The target is a phytanoyl-CoA dioxygenase family protein from Oxalobacteraceae.

Target sequence: GSGLHWDVSLAQPMPDKFQGLLYLTDCGHRDGAFHCVPGFHRQLADWLQQLPAGANPRETAEKTLVPQAVPGNAGDFVIWHQALPHCATPNYGNKPRIVQYLTYIPDEHSDHEVWI

Starting nanobody sequence: EVQLQESGGGLVQAGGSLRLSCAASGSTSGIILMGWYRQAPGKQREVVAVIILGSIIYYVDSVKGRFTISRDNAKNTVYLQMNSLKPEDTAVYYCNVRRADELIGREWGKGTLVTVSS

Modelled complex:
């Protein structure tokens, strides 16, 4: 199944950047909606510090955090801070199409060019 | 809460222009999306143009090259310059904003009617 992930490095401190998507059709809980752990971006730094030594943060998040669907209507933008863990939205069969904007706010490149 | 006030609608002949404005007031800190949607009679509301994070702009394909969205940060006001208007642009135009503490949520104005005569 789809697992929670981040599309960016978790190196701290994380810059304030956002990602987003546009729903092109109405998208209910079971229609391939965007999933995330609401609010977790504000907890990420502390959560990382509390992990057992040697634990993989991405594996731990996938196993221990519980995603919630974020349903919406056609024309709704979902916008999230890059520290928010989320799931890829599968589109199998007759599920609504979702157009994802990967929104990246221009930054002062020198200290933030590290990418995984 | 955010209160939205749209203005600038009216009747115009095809090929004409209108400029819509929407002023946001109330709890306006942290607004990250401002934009315009429209609803023609008997149709679902559709996105027209949005500005995200002050710089990222989206237009629906049918208005690209004809409409321009802009905003005045000091006034928390978003504008839609609509040029080369067509009868299919006839609709009630609604302002929408989103604050950063919302993943998907909507604050809507009451709308302003744009009628484009052939």
């Amino acid at each position: 199944g789809s697992g929670l992930h981040w599309d960016v490095s978790l190196a701290q401190p994380m810059p304030d950047k956002f990602q987003g998507l546009l729903y092109l059709t109405d998208c209910g809980h079971r229609d391939g909606a965007f999933h995330c752990v609401p609010g977790f971006h504000r907890q990420l730094a502390d959560w990382l510090q509390q992990l057992p030594a040697g634990a993989n943060p991405r594996e731990t998040a996938e196993k221990t955090l519980v995603p919630q669907a974020v349903p919406g209507n056609a024309g709704d933008f979902v916008i999230w801070h890059q520290a928010l863990p989320h799931c890829a939205t599968p589109n199998y069969g007759n599920k609504p199409r979702i157009v994802q904007y990967l929104t990246y706010i221009p930054d002062e490149h020198s200290d933030h060019e590290v990418w995984i | 809460e955010v209160q939205l006030q749209e203005s600038g609608g009216g009747l115009v002949q095809a090929g004409g222009s209108l400029r819509l404005s929407c002023a946001a007031s109330g709890s306006t800190s942290g607004i990250i999306l401002m934009g315009w949607y429209r609803q023609a009679p008997g149709k679902q509301r559709e996105v027209v143009a949005v500005i995200i994070l002050g710089s990222i702009i989206y237009y629906v394909d049918s208005v690209k090259g004809r409409f321009t969205i802009s905003r005045d940060n000091a006034k928390n006001t978003v504008y839609l310059q609509m040029n080369s208007l067509k009868p299919e642009d006839t609709a009630v135009y609604y302002c929408n904003v989103r604050r950063a503490d919302e993943l998907i949520g909507r604050e809507w104005g009451k709308g302003t009617l744009v009628t484009v005569s052939s």

All structures and binding effects here are predictions from computer-modelled interfaces, not measurements.

## Design 1

Relative to the starting nanobody, would Ala100Arg/Leu103Val be expected to raise or lower binding?

Result: Lower it, most likely, so the start remains the running best. In the binder's CDR3, Ala100 has no steady contact, while Leu103 rests against target Cys36 and Val70 and hydrogen-bonds backbone to backbone with Ile79. The variant has no reliable pose to explain the drop.

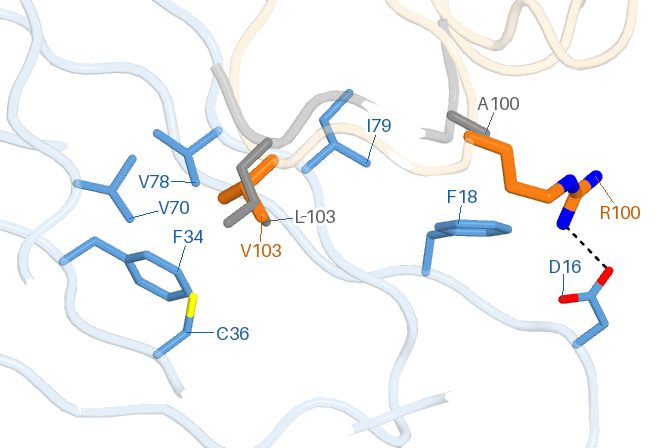
Ala100Arg/Leu103Val near target Asp16, Phe18, Cys36 and Val70, with old side chains gray, new ones orange and target residues blue. The close-ups each come from a single predicted structure, whose polar contacts are dashed; only those that persist from model to model count as bonds in the text.

## Design 2

Is Leu33Arg/Arg106Val predicted to bind more tightly or more loosely than the running best?

Result: Far more loosely, and the pair is dropped. The binder's CDR1 Leu33 lies against target Phe77 and Ile79, and its CDR3 Arg106 forms a salt bridge with target Asp76. The new pose is uncertain, but putting a charge on a hydrophobic patch and removing an ion pair could both be costly.

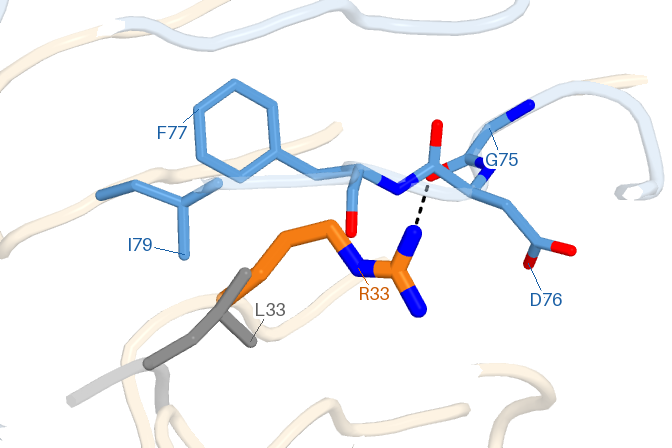
Leu33Arg beside target Phe77 and Ile79.

## Design 3

Leu33His/Tyr58Met: gain, loss, or wash?

Result: A large predicted loss, so neither is kept. Binder Tyr58, in CDR2, contacts target Leu22 and shares target Phe77 with binder Leu33. Polar histidine may suit this greasy surface poorly, though the variant cannot be placed reliably and the changes are not separated.

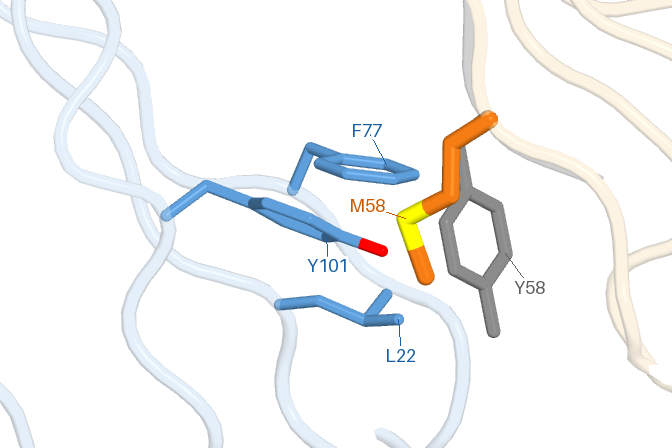
Tyr58Met, laid onto the earlier design's pose, with target Leu22 and Phe77.

## Design 4

Would Leu33Trp/Leu103Ile be expected to raise or lower binding?

Result: Lower it sharply, and the running best stands. Both binder sites stay hydrophobic, so shape may be the problem: tryptophan could crowd target Phe77 and Ile79, or isoleucine could fit awkwardly by target Cys36 and Val70. No dependable pose settles this.

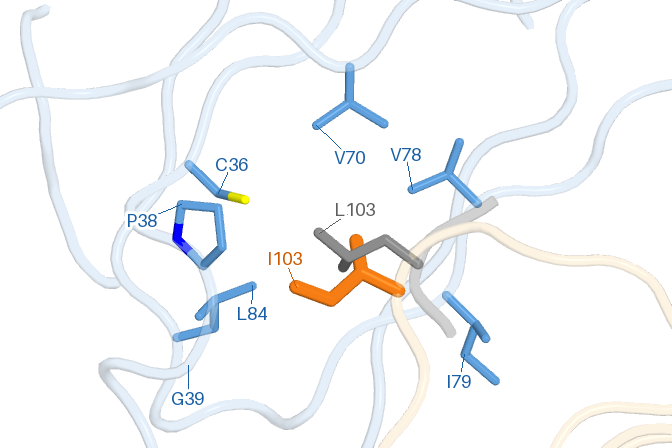
Leu103Ile among target Cys36, Val70 and Ile79.

## Design 5

Is Leu103Val alone predicted to bind more tightly or more loosely?

Result: More loosely, so leucine stays. The shorter valine may reach target Cys36 and Val70 less well in this sequence, although its placement is unclear. The drop in design 1 therefore need not come from Ala100Arg.

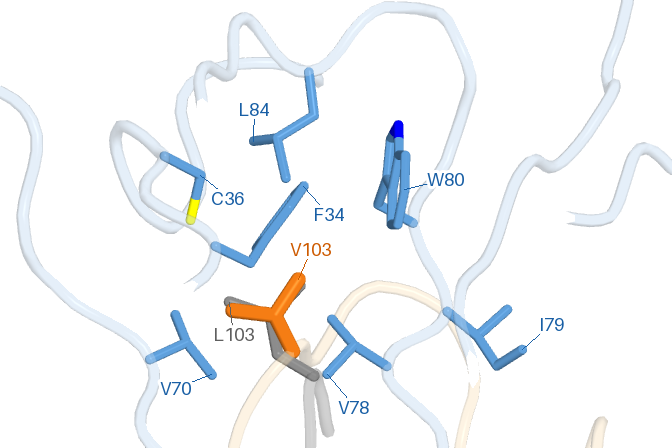
Leu103Val with target Cys36, Val70, Ile79 and Trp80.

## Design 6

A quick check on Ile52Val: gain, loss, or wash?

Result: A predicted loss, and it is set aside. The binder's CDR2 Ile52 sits against target Phe77 and Ile79. Valine is one carbon smaller and may cover them less fully, but its contacts are unresolved.

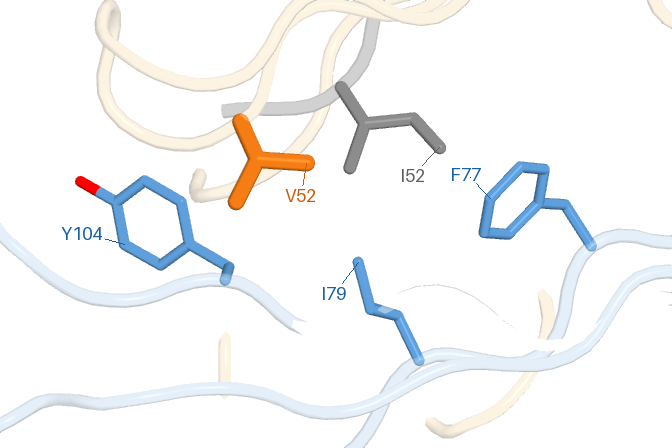
Ile52Val near target Phe77, Ile79 and Tyr104.

## Design 7

Relative to the running best, would Tyr58Leu/Arg106Thr be expected to raise or lower binding?

Result: Lower it, most likely, so neither carries forward. The binder gives up the ring that meets target Leu22 and Phe77, and the charge that pairs with target Asp76. Either could matter, and there is no trustworthy pose to consult.

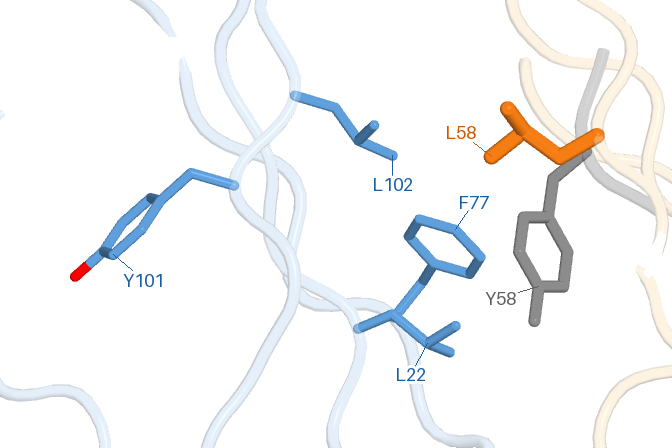
Tyr58Leu beside target Leu22 and Phe77.

## Design 8

Is Leu33Phe/Arg98Gln predicted to bind more tightly or more loosely?

Result: More tightly, and it becomes the running best. Binder Phe33 keeps leucine's contacts with target Phe77 and Ile79, now through an aromatic ring. In the binder's CDR3, Arg98 only grazes the target, whereas Gln98 leans on target Ile79 and hydrogen-bonds to its backbone. A neutral amide may suit this nonpolar strand better than a charge, but neither change can be credited alone.

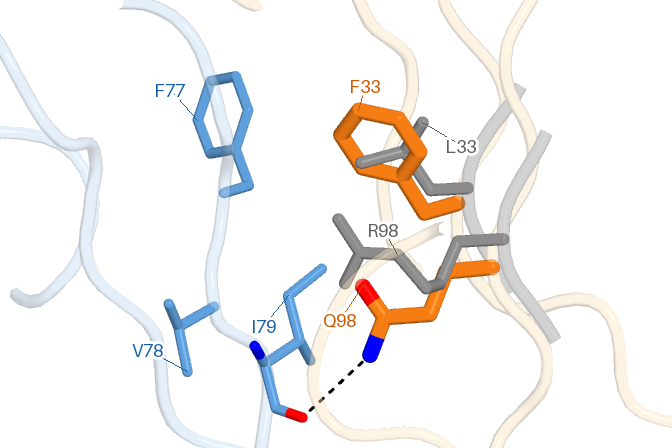
Leu33Phe/Arg98Gln along target Phe77, Val78 and Ile79.

## Design 9

Leu103Val on this running best: gain, loss, or wash?

Result: A predicted gain, and it is kept. Binder Val103 retains contact with target Cys36 and Val70 and the backbone bond to Ile79, but gives up the contacts leucine now has with target Pro38 and Trp80. Binder Gln98 also loses its packing against target Ile79. These contacts do not explain the gain. The contrast with design 5 suggests that valine's effect depends on binder Phe33, Gln98 or both.

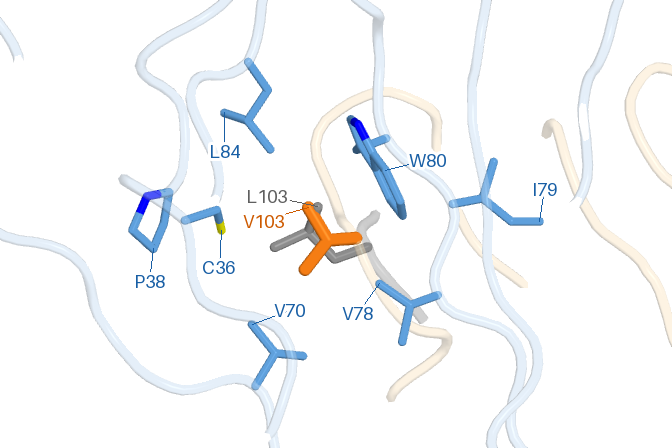
Leu103Val among target Cys36, Pro38, Val70 and Trp80.

## Design 10

Would Ile104Val be expected to raise or lower binding?

Result: Lower it greatly, so isoleucine stays. The binder's CDR3 Ile104 spans target Val70 and Asp76, while valine reaches only Val70. New contacts from binder Ala100 to target Phe18 and binder Asp101 to target Arg42 apparently fail to compensate.

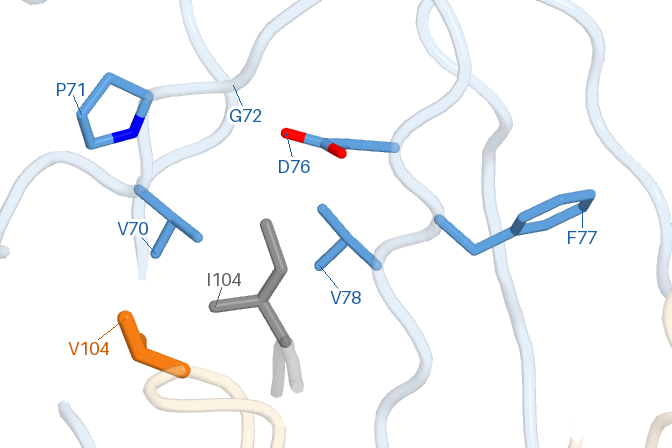
Ile104Val near target Val70 and Asp76.

## Design 11

Is Leu53Phe/Ile56Val predicted to bind more tightly or more loosely?

Result: Much more loosely, and both are discarded. In the binder's CDR2, Phe53 keeps leucine's contacts with target Phe18 and Tyr104, but the shortened residue 56 no longer holds Tyr104. Binder Ile52 also leaves target Phe77, though binder Gln98 regains packing with target Ile79. The pair may unsettle the loop's fit.

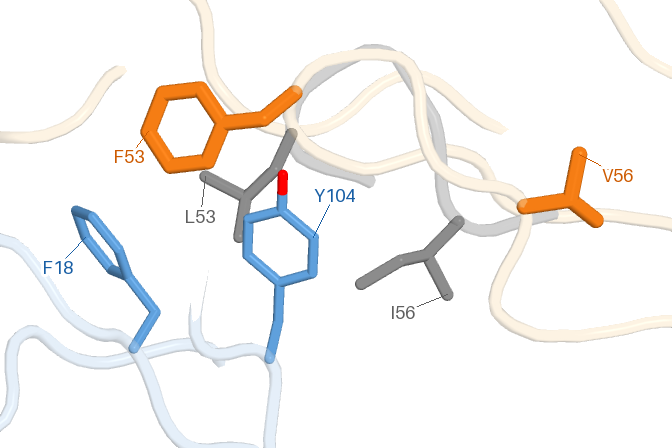
Leu53Phe/Ile56Val with target Phe18 and Tyr104.

## Design 12

Val50Ile/Ala100Leu: gain, loss, or wash?

Result: A large predicted loss, leaving the running best unchanged. Binder residue 50, in CDR2, still touches target Phe77. Where alanine only brushes the surface, Leu100 meets target Phe18 and Arg42 and makes a backbone hydrogen bond with His41. However, binder Ile32, Val47 and Ile52 lose target Ile79, Gly75 and Phe77, respectively, suggesting that added bulk disturbs packing elsewhere.

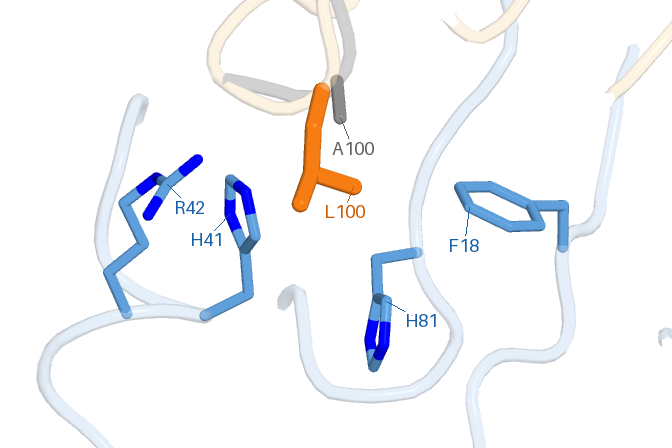
Ala100Leu near target Phe18, His41 and Arg42.

## Design 13

Would Ile56Thr/Ala100Arg be expected to raise or lower binding?

Result: Raise it, most likely, and both join the running best. Binder Thr56, branched like isoleucine, preserves the contact with target Tyr104. Binder Arg100 replaces alanine's glancing touch with a salt bridge to target Asp16 and packing against Phe18. Its long stem and charged tip plausibly suit those neighbours, though its contribution is not isolated.

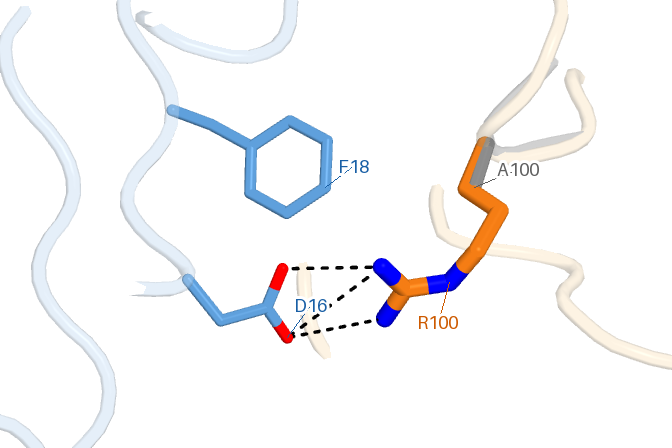
Ala100Arg with target Asp16 and Phe18.

## Design 14

Is Phe33Tyr/Leu53Ile predicted to bind more tightly or more loosely?

Result: Far more loosely, so neither is retained. Binder Tyr33 still meets target Phe77 and Ile79, while Ile53 keeps target Phe18 but trades Tyr104 for Asp107. Among other shifts, binder Ile52 loses target Phe77 and binder Arg100 loses target Phe18. A hydroxyl on the hydrophobic patch or altered branching at position 53 could be responsible.

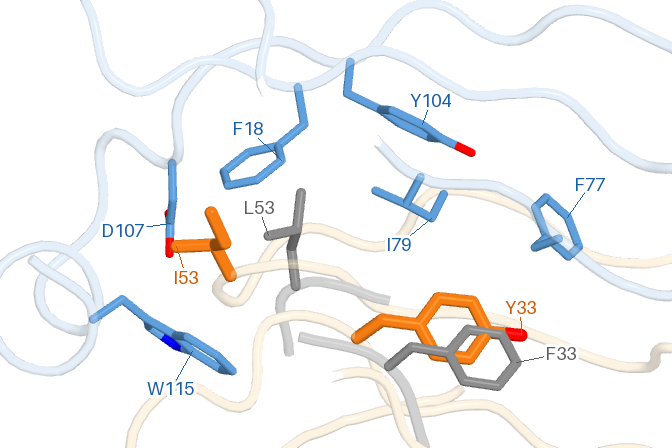
Phe33Tyr/Leu53Ile near target Phe18, Phe77, Ile79, Tyr104 and Asp107.

## Design 15

A quick check on Tyr58Glu/Ile104Trp: gain, loss, or wash?

Result: A large predicted loss, and the pair is dropped. Glutamate brings negative charge where tyrosine meets target Leu22 and Phe77, and tryptophan adds bulk where isoleucine meets target Val70 and Asp76. Either may fit badly, but the pose is too uncertain to tell.

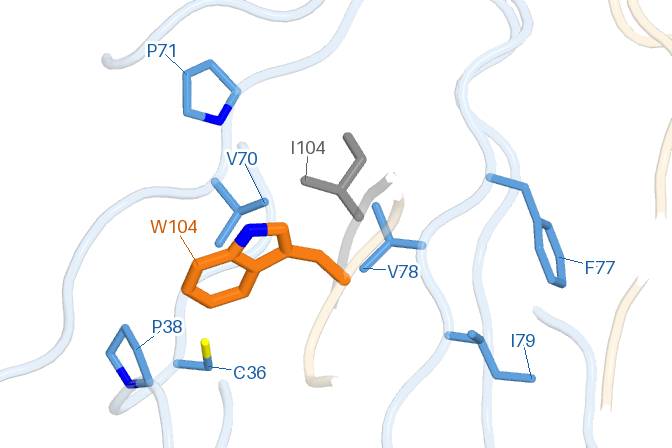
Ile104Trp among target Val70, Pro71 and Val78.

## Design 16

Would Tyr58Arg be expected to raise or lower binding?

Result: Neither; it would likely leave binding about unchanged, and tyrosine stays. Binder residue 58 exchanges packing against target Leu22 and Phe77 for a hydrogen bond to target Gln100. The polar contact may offset the lost packing, so a ring does not appear essential here.

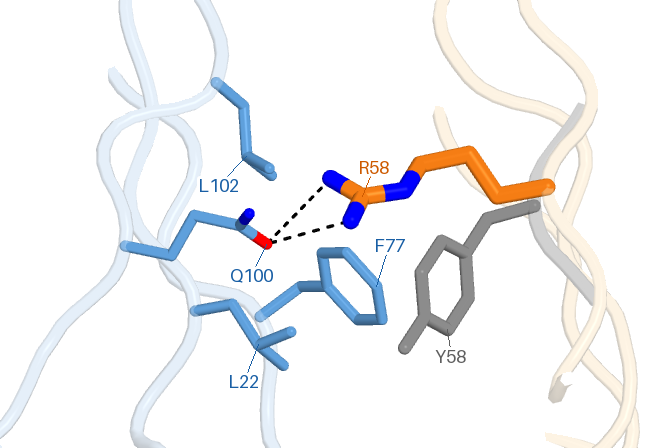
Tyr58Arg with target Leu22, Phe77 and Gln100.

## Design 17

Is Ile32Leu/Asp101Trp predicted to bind more tightly or more loosely?

Result: Much more loosely, so the running best stands. In the binder's CDR1, residue 32 keeps target Phe18 but loses Ile79. In its CDR3, Trp101 presses on target His41 and Arg42, which aspartate only skims, and makes a backbone hydrogen bond with His41. Meanwhile, binder Ile52 loses target Phe77, and binder Leu53 loses target Phe18 and Tyr104. These losses seem to outweigh the additions.

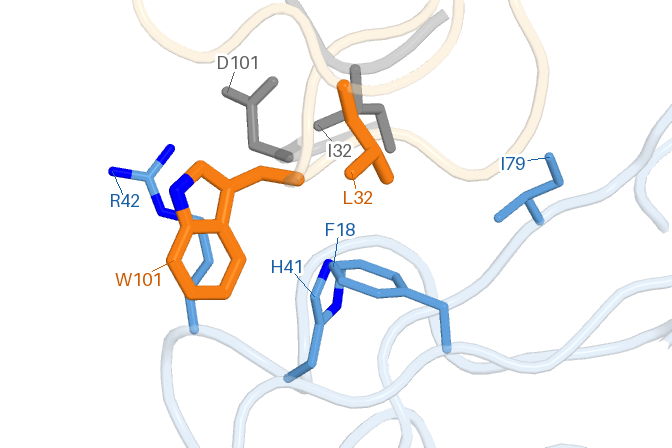
Ile32Leu/Asp101Trp near target Phe18, His41, Arg42 and Ile79.

## Design 18

Ile52Glu: gain, loss, or wash?

Result: A large predicted loss, and it is not kept. Binder Ile52 contacts target Phe77, Ile79 and Tyr104, whereas glutamate meets Phe18 in a shifted pose. Despite some new contacts, binder Ile32 loses target Ile79, binder Phe33 loses target Phe77, and binder Tyr37 loses its hydrogen bond to target Gly75. The hydrophobic patch probably cannot accommodate a buried charge.

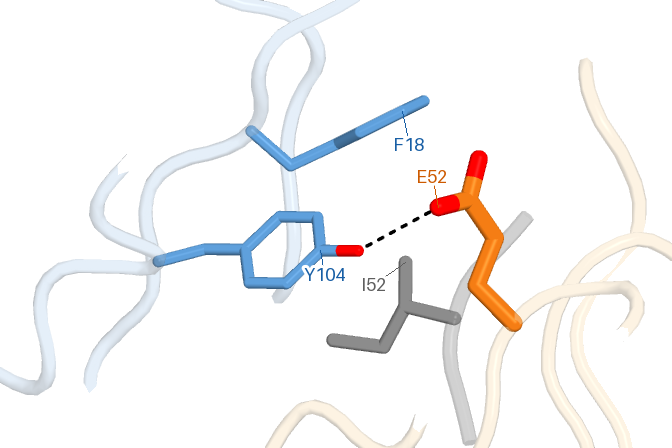
Ile52Glu near target Phe18 and Tyr104, with the old binder laid onto the new pose.

## What the predictions favor

The overall best is design 13, which carries Leu33Phe/Ile56Thr/Arg98Gln/Ala100Arg/Leu103Val. It is predicted to bind far better than the start, with moderate confidence in its modelled interface.

Final sequence: EVQLQESGGGLVQAGGSLRLSCAASGSTSGIIFMGWYRQAPGKQREVVAVIILGSTIYYVDSVKGRFTISRDNAKNTVYLQMNSLKPEDTAVYYCNVQRRDEVIGREWGKGTLVTVSS

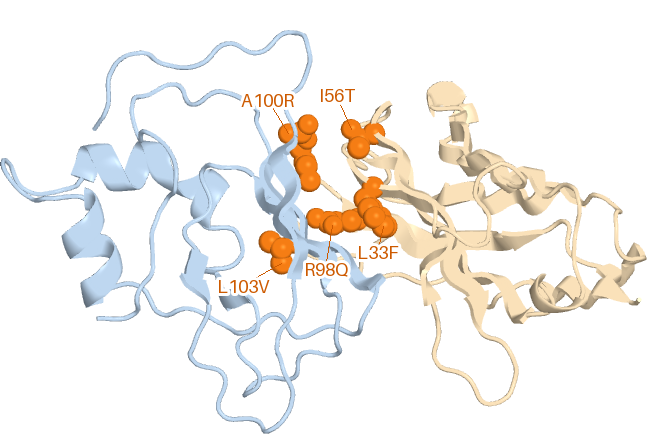
The final complex, with the target pale blue, the binder pale orange and side chains that differ from the start as orange spheres.

The predictions favor hydrophobic cover over target Phe77 and Ile79, supplied by binder Ile32, Phe33, Val50 and Ile52. Binder Leu53 extends it to target Phe18 and Tyr104, with Thr56 alongside. Hydrogen bonds to the target's backbone complete the core: binder Gln98 and Val103 reach Ile79, and framework Tyr37 reaches Gly75.

In the binder's CDR3, they favor isoleucine at 104, valine at 103 once Phe33 and Gln98 are present, and arginine at 100 facing target Asp16, at least in combination with Thr56. Binder position 58 accepts tyrosine or arginine.

They disfavor shortening binder Ile52 or Ile104 and placing a negative charge at 52. Arginine, histidine, tryptophan and tyrosine at 33 also fare poorly, though each appears only with another change. Bulky additions near target His41 and Arg42 look unfavorable when they come at the expense of packing on target Phe77 and Ile79.